The surface this nanobody covers on PqqD, a peptide chaperone of pyrroloquinoline quinone biosynthesis from Actinomycetes, spans a strand edge and several helices, with hydrophobic patches bordered by charged side chains. Every structure and every effect on binding described here comes from computation, with nothing measured.

The target sequence: MDSTDRPRLARHVRMTFCRTRQRHILQRPETVVVLNGSGADILALCDGRHTVAEIVAELGARYGTVPGDEVRRFLTRLVARRCVELTHG

The starting nanobody: EVQLAESGGGLVEPGGSLRLSCAASGRYFSFYDWGWGRQAPGKQRELVATITSKGITNYVDSVKGRFTISRDNAKNTVYLQMNSLKPEDTAVYYCNADLDFLPEDPRSSWGQGTQVTVSS

In silico complex, binder last:
């Protein structure tokens, strides 16, 4: 995954808060992916307009510093699972 | 990498209170979710309280209304205020850094634990 890629949720995927689990989830037609709070924060910025570098910078502005390599790794895994798509501009 | 040091455990009478602290090292404290787990003799470790980077808290039913988790991002410290303690709260309490963004790749870190004993 390149820092200039622009991730977004795949068009059949929604992020919602699940009150039963008390966690954000990614909903797909047949499956659910459970997220922690940090994962949800990353995905809230995945709108197809932010680059990965911009996402890391925005999270850094909120939280001081963030592990950019772990953010990229997380997003790469979600691309492989077809939960996230890369938009090329 | 995260290093965790718990403190504040001890012996307390039923109905008493203790405040646990967890000092965390590392550069990413404010970004991660944090929690407290406990392990009683002969039982599996269970998470009892969690707090997200945005301050959203969650508790297991057995401690709701009695325990309060909080975080101080300026001090890289997580707290567990335990009130109305009962003998069944006796356990080793562990601080937890939730380093996982996905459940199928767990990278949680746990401290060495602090003993809490509630007895008359």
């Amino acid at each position: 995954m390149d820092s200039t890629d622009r991730p977004r949720l795949a068009r059949h995927v929604r992020m919602t808060f699940c009150r039963t689990r008390q966690r954000h989830i990614l909903q797909r037609p047949e499956t659910v992916v459970v997220l922690n709070g940090s994962g949800a924060d990353i995905l809230a910025l995945c709108d197809g307009r932010h680059t990965v570098a911009e996402i890391v910078a925005e999270l850094g502005a909120r939280y001081g510093t963030v592990p950019g390599d772990e953010v990229r790794r997380f997003l790469t895994r979600l691309v492989a699972r077809r939960c996230v798509e890369l938009t090329h501009g | 990498e995260v290093q965790l040091a718990e403190s504040g455990g001890g012996l307390v009478e039923p109905g008493g209170s203790l405040r646990l602290s967890c000092a965390a090292s590392g550069r990413y404290f404010s970004f991660y979710d944090w929690g407290w787990g406990r392990q009683a003799p002969g039982k599996q470790r269970e998470l009892v309280a969690t707090i997200t980077s945005k301050g959203i808290t969650n508790y297991v039913d057995s401690v709701k209304g009695r325990f309060t988790i909080s975080r101080d991002n300026a001090k890289n410290t997580v707290y567990l205020q335990m009130n109305s303690l009962k003998p069944e709260d006796t356990a080793v309490y562990y601080c937890n850094a939730d380093l996982d963004f996905l459940p199928e790749d767990p990278r949680s870190s746990w401290g060495q634990g602090t003993q809490v004993t509630v007895s008359s």

Residues are numbered sequentially along each chain, without an antibody numbering scheme. The binder's CDR1 lies against the target's Y63 to P67, CDR2 sits by G37 and D41, and CDR3 reaches from V34 to F74 and R81. Each candidate adds mutations to the running best, initially the starting design, and is compared with it.

## Candidate 1

Does F31Y+Y32H+D33T make a better or a worse binder? A far worse one, by prediction. In the starting CDR1, F31 nestles among the target's I42, L59, Y63 and V66, Y32 touches P67, and D33 hydrogen-bonds to the G37 backbone. The mutant cannot be placed reliably, so the cause stays open.

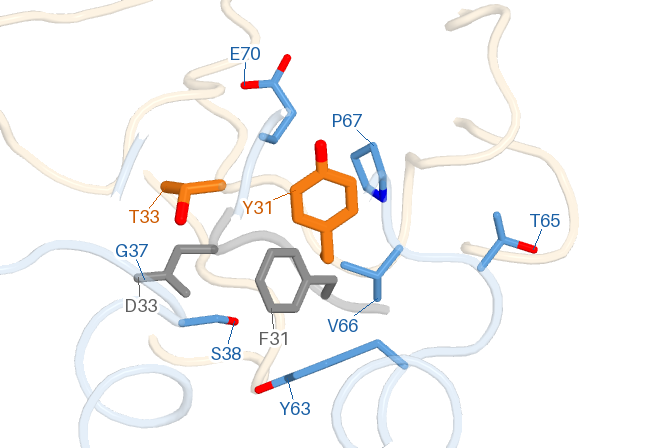
F31Y and D33T near the target's G37, S38 and Y63, with old side chains gray, new ones orange and target residues blue. Throughout, dashed lines are the polar contacts of just the one model drawn; the text counts only contacts that most of the models share.

## Candidate 2

What's the verdict on F31Q+T52L+R107E? Much weaker predicted binding, with no dependable pose. Glutamine puts a polar group in place of the F31 ring, leucine adds bulk where T52 meets the target's G37, and R107E reverses a charge that paired with the target's E70. Any of these could be costly.

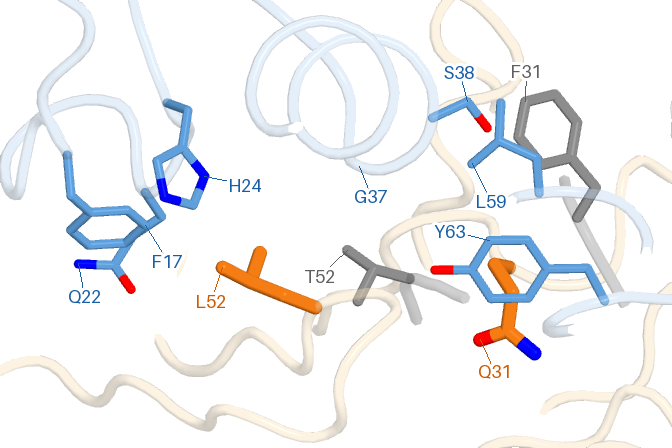
F31Q and T52L near the target's G37, S38, L59 and Y63.

## Candidate 3

Does F101D+D105E hurt binding? Yes, badly, in the model. CDR3's F101 lay against the target's G39, I42 and F74, whereas aspartate ends up beside V34 as the pose shifts. E105 pairs with the target's R81 instead of R73 and R77. A charge is probably a poor substitute for a ring on that hydrophobic patch.

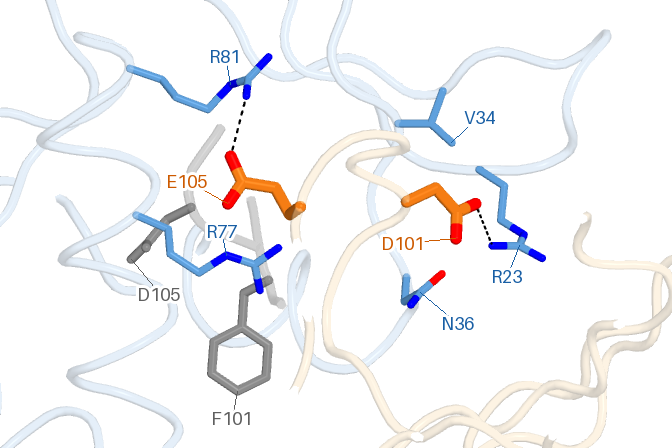
F101D and D105E near the target's V34, R77 and R81, with the old binder laid onto the new pose.

## Candidate 4

Is Y28V+D33T+L102W predicted to strengthen or weaken binding? To weaken it greatly. Valine shrinks the side chain covering the target's T65 to P67, threonine removes the acid beside G37, and tryptophan enlarges the one against F74 and L78. With no trustworthy pose, these effects cannot be separated.

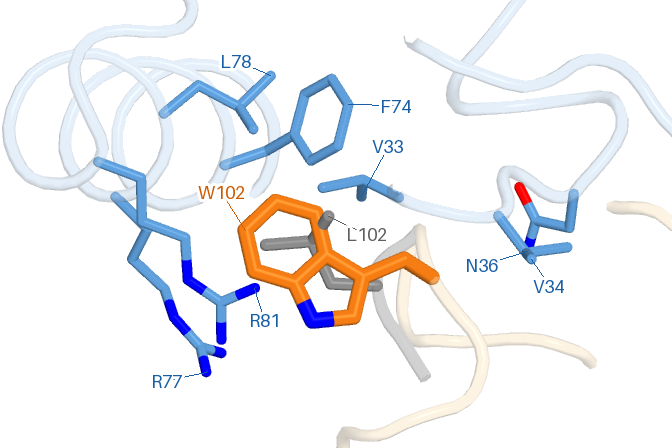
L102W near the target's F74, R77 and L78.

## Candidate 5

After F31M+S53Q, does the binder attach better? No, it is expected to attach less well. M31 still touches the target's Y63, V66 and P67 but misses I42 and L59. In CDR2, Q53 keeps serine's hydrogen bonds to the target's D41 and Y63 and adds one to G37. That apparently cannot offset the poorer hydrophobic fit.

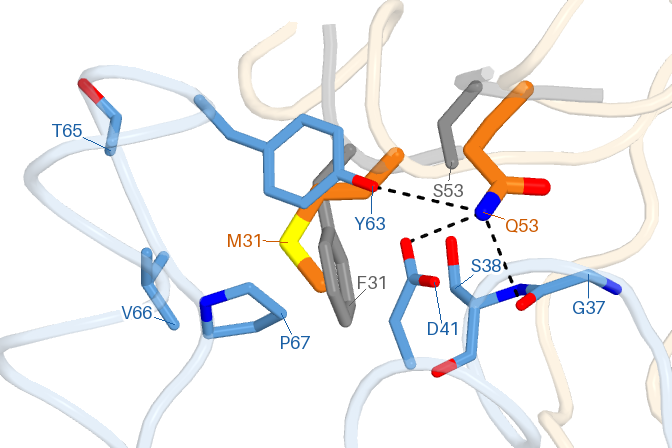
F31M and S53Q near the target's G37, D41, Y63 and V66.

## Candidate 6

Is P103A+D105E a better or a worse binder? A better one, the model says. P103 only rested against the target's V34, while A103 also makes a backbone hydrogen bond with it. Proline lacks the backbone NH that could pair with a strand edge, a plausible reason for the gain. E105 keeps the salt bridge to the target's R77 and gives up R73. Both mutations enter the running best.

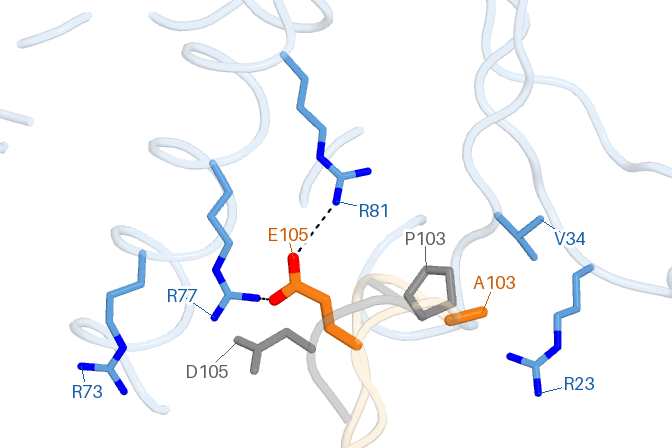
P103A and D105E near the target's V34, R73 and R77.

## Candidate 7

How does D33E+K54R+S108D fare? Favorably, with stronger predicted binding. The longer E33 reaches the target's R23 for a salt bridge and keeps the hydrogen bond to G37. R54 pairs with the target's D41 as lysine did, and position 108 makes no lasting contact either way. E33 looks the likeliest contributor, and all three are carried forward.

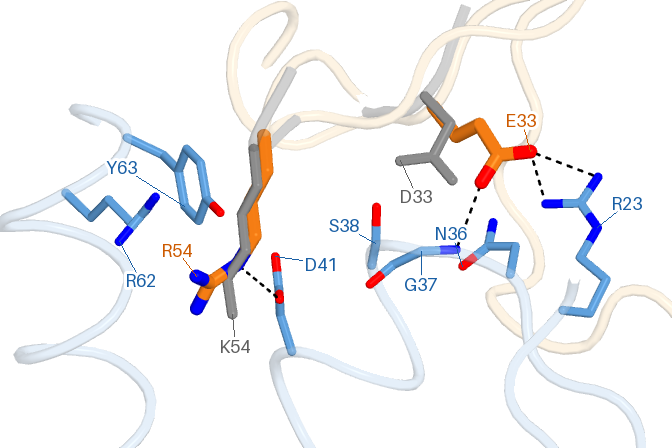
D33E and K54R near the target's R23, G37 and D41.

## Candidate 8

Does Y32R+F101V+D108S harm binding? Yes, the predicted loss is large. R32 trades contact with the target's P67 for a salt bridge to E70, and position 108 stays uninvolved. V101 touches the target's S38 and F74 but loses G39, I42, E70 and the backbone bond to N36. Valine seems too short for this site.

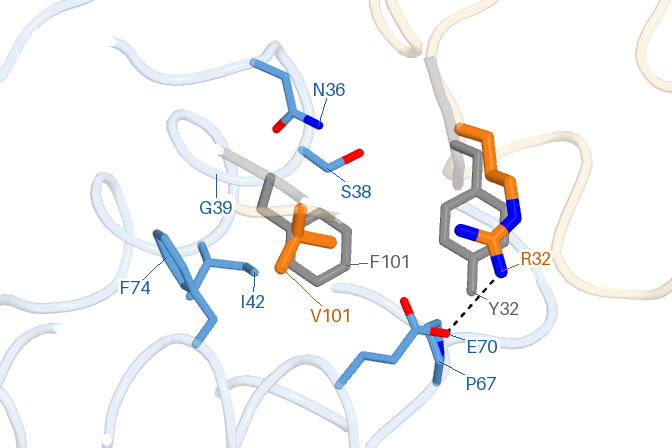
F101V and Y32R near the target's I42, P67, E70 and F74.

## Candidate 9

Should Y28L+F31T+A103M strengthen or weaken binding? It is predicted to weaken it sharply, and no credible pose emerges. CDR1 loses the rings that covered the target's V66 and P67, while methionine adds bulk where A103 fitted against V34. The lost aromatic surface is a reasonable suspect.

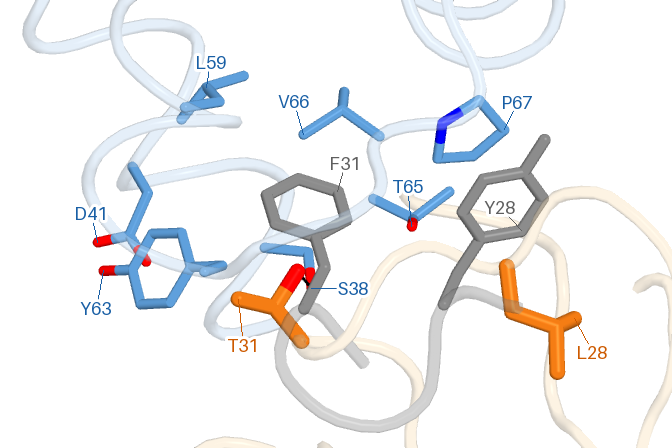
F31T and Y28L near the target's L59, Y63, V66 and P67.

## Candidate 10

With T52D+D100G, does the binder hold on better? No, less well in the prediction. D52 sits against the target's G37 much as threonine did. G100 replaces a salt bridge to the target's R77 with a backbone hydrogen bond, and the binder's E33 loses its bond to G37. These losses may outweigh new bonds to the target's Y63 and V34 backbones.

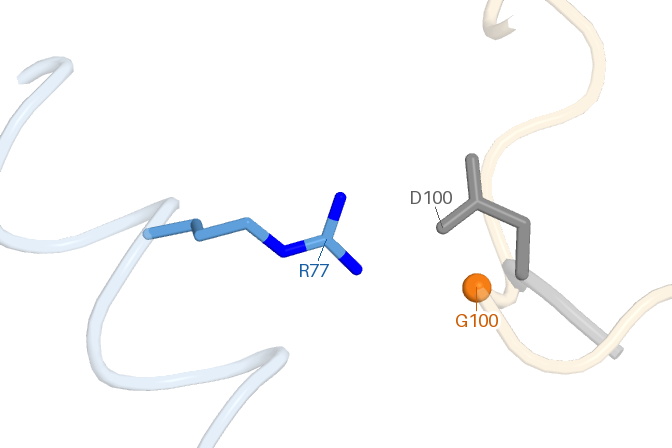
D100G near the target's R77.

## Candidate 11

Does R27Q+F31Y+D98Q give a better or a worse binder? A much worse one, as computed, with no reliable placement. R27 only grazed the target's T65, but D98 hydrogen-bonded to N36, and F31Y brings a hydroxyl to a largely hydrophobic site. Those latter changes seem the likelier culprits.

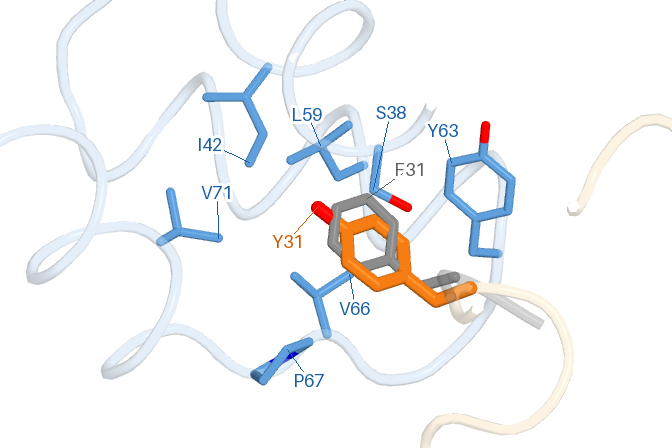
F31Y near the target's I42, L59, Y63 and V66.

## Candidate 12

What's the verdict on R27M+F31Y+F101N? Strongly unfavorable for predicted binding. M27 stays peripheral, and Y31 loses the target's I42, L59 and V66. N101 gains a hydrogen bond to the target's S38 but leaves I42 and E70. Both phenylalanine sites become more polar, probably at the expense of hydrophobic burial.

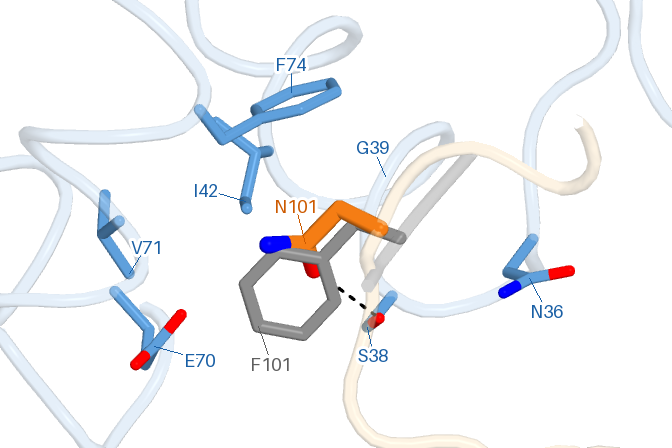
F101N near the target's N36, S38, I42 and F74.

## Candidate 13

Does S30E+R54H hurt binding? Yes, according to the model. S30 rested against the target's Y63, which E30 hardly reaches. H54 hydrogen-bonds to the target's D41 and Y63 but gives up arginine's salt bridge to D41, as suits a mostly neutral side chain. Either loss could account for the drop.

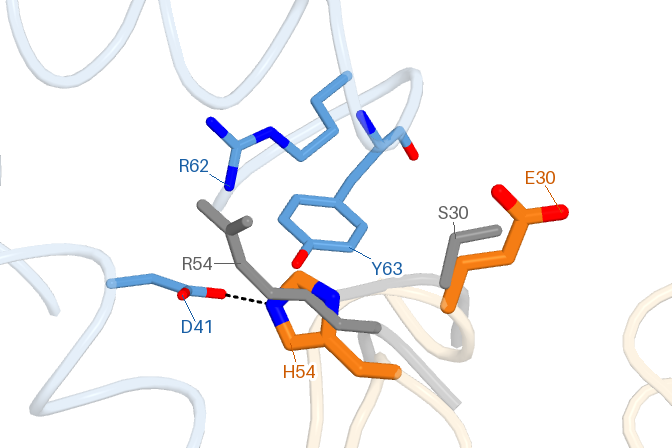
R54H and S30E near the target's D41, R62 and Y63.

## Candidate 14

Is S30D+F31Y+Y32I expected to strengthen or weaken binding? To weaken it severely. Here Y31 keeps phenylalanine's contacts and adds hydrogen bonds to the target's S38 and I42 backbones. But D30 and I32 only skim the target, and the binder's S53 loses its bonds to D41 and Y63. Accommodating the hydroxyl may disturb the neighbors, though their own mutations could also be responsible.

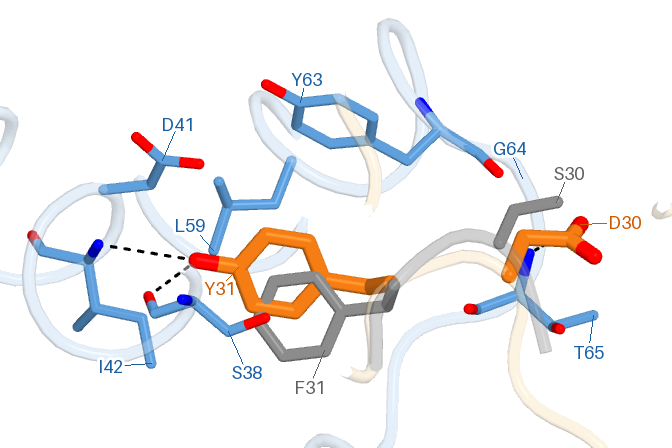
F31Y and S30D near the target's S38, I42, L59 and Y63.

## Candidate 15

After E33Q+F101L+E104Q, does the binder attach better? No, its modelled grip is far weaker. The glutamines erase salt bridges from E33 to the target's R23 and from E104 to R81. L101 keeps the target's F74 but loses G39, I42 and E70. Charge pairing and hydrophobic fit both appear to suffer.

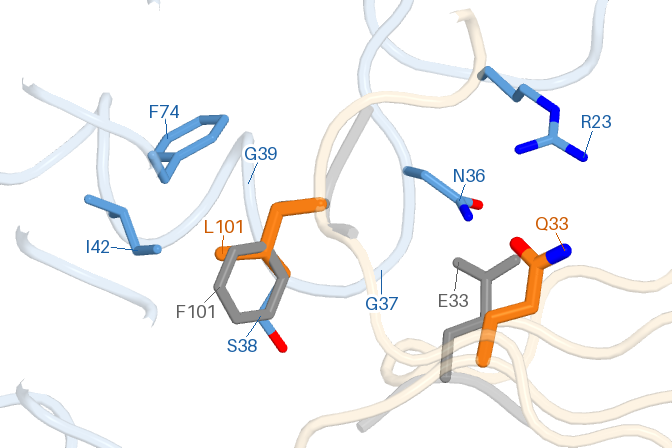
F101L and E33Q near the target's R23, I42 and F74.

## Candidate 16

Is S53G+D98P+F101L a better or a worse binder? Far worse, by prediction. G53 has no hydroxyl for the target's D41 and Y63, and P98 drops the hydrogen bond to N36. L101 again misses the target's G39 and I42, suggesting that leucine cannot match the ring's reach.

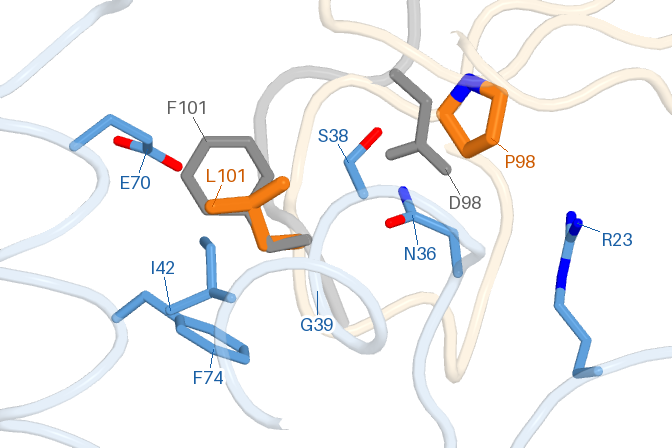
F101L and D98P near the target's N36, G39, I42 and F74.

## Candidate 17

How does T52D+D100G+P106R fare? Favorably: predicted binding is stronger. D52 stays against the target's G37, while G100 trades the R77 salt bridge for a backbone bond to N36. The binder's L102 now touches the target's V33, and E104 bonds to the V34 backbone.

Candidate 10 differs only in lacking P106R, so that mutation turns the result around. Its contacts don't explain why: proline made no lasting contact, and arginine lies near the target's like-charged R23. Removing proline may let CDR3 settle along the strand. All three mutations join the running best.

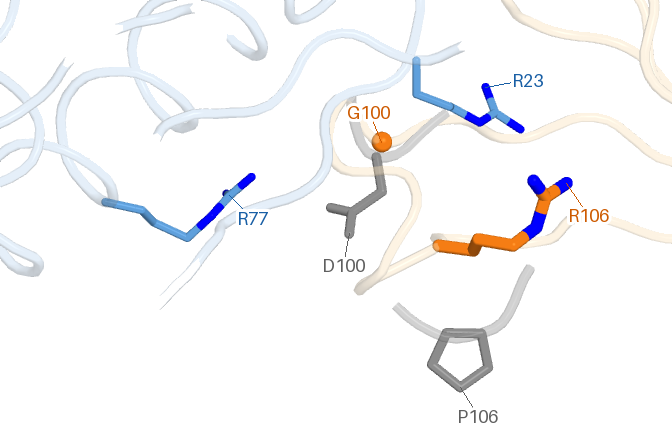
D100G and P106R near the target's R23 and R77.

## Candidate 18

Does Y28V+G100L hurt binding? Yes, heavily, in the prediction. V28 abandons the target's T65, V66 and P67, and the binder's F29 and L99 only partly fill in. L100 keeps the backbone bond to the target's N36, but CDR3 loses touch with V33. The missing tyrosine ring is a likely cause, though leucine may also strain the loop.

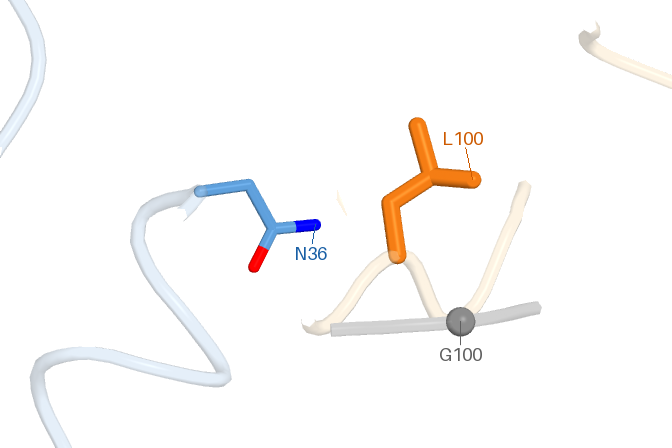
G100L near the target's N36.

## Candidate 19

Is Y28T+T50Y+R54V predicted to strengthen or weaken binding? To weaken it. T28 swaps tyrosine's broad contact for a hydrogen bond to the target's T65 backbone. Y50 gains a hydrogen bond to the target's R23, while V54, like the arginine in this running best, makes only glancing contact. The new bonds apparently don't replace the ring.

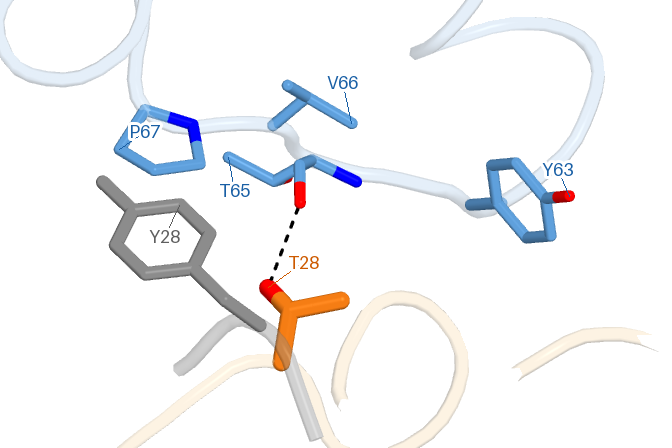
Y28T near the target's T65, V66 and P67.

## What the target wants

The best design overall is candidate 17, which carries D33E+T52D+K54R+D100G+P103A+D105E+P106R+S108D. It has a confidently modelled interface and is predicted to bind far better than the starting nanobody.

Its sequence: EVQLAESGGGLVEPGGSLRLSCAASGRYFSFYEWGWGRQAPGKQRELVATIDSRGITNYVDSVKGRFTISRDNAKNTVYLQMNSLKPEDTAVYYCNADLGFLAEERRDSWGQGTQVTVSS

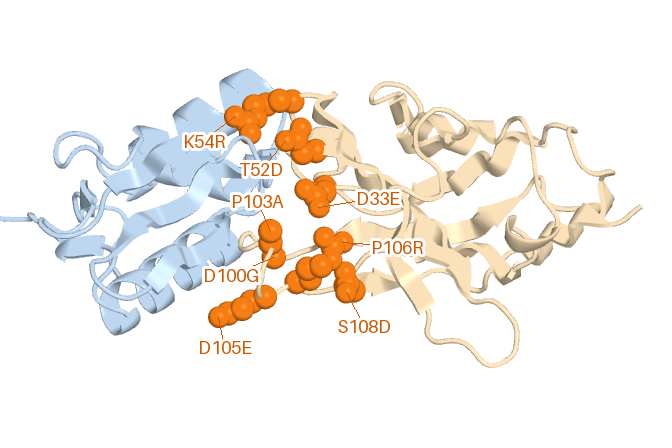
The whole final complex, with the target pale blue, the binder pale orange and the side chains that differ from the start as orange spheres.

The predictions favor aromatic side chains at the heart of this interface: the binder's F31 among the target's I42, L59, Y63 and V66, F101 against G39, I42 and F74, and Y28 over T65 to P67. Every candidate that replaced one of them fared worse, although always with other mutations alongside.

They also favor a CDR3 that can hydrogen-bond along the target's backbone at V34 and N36, with a small alanine at binder position 103 and arginine over proline at 106. T52D+D100G comes out ahead only together with P106R. Around the rim, the favored design matches charges, with the binder's E33 facing R23, E104 and E105 facing R81, and R107 facing E70.

The changes to avoid, as far as these predictions go, are smaller or more polar residues at the aromatic positions, even tyrosine at 31, and trading hydrophobic contact for an extra hydrogen bond or salt bridge.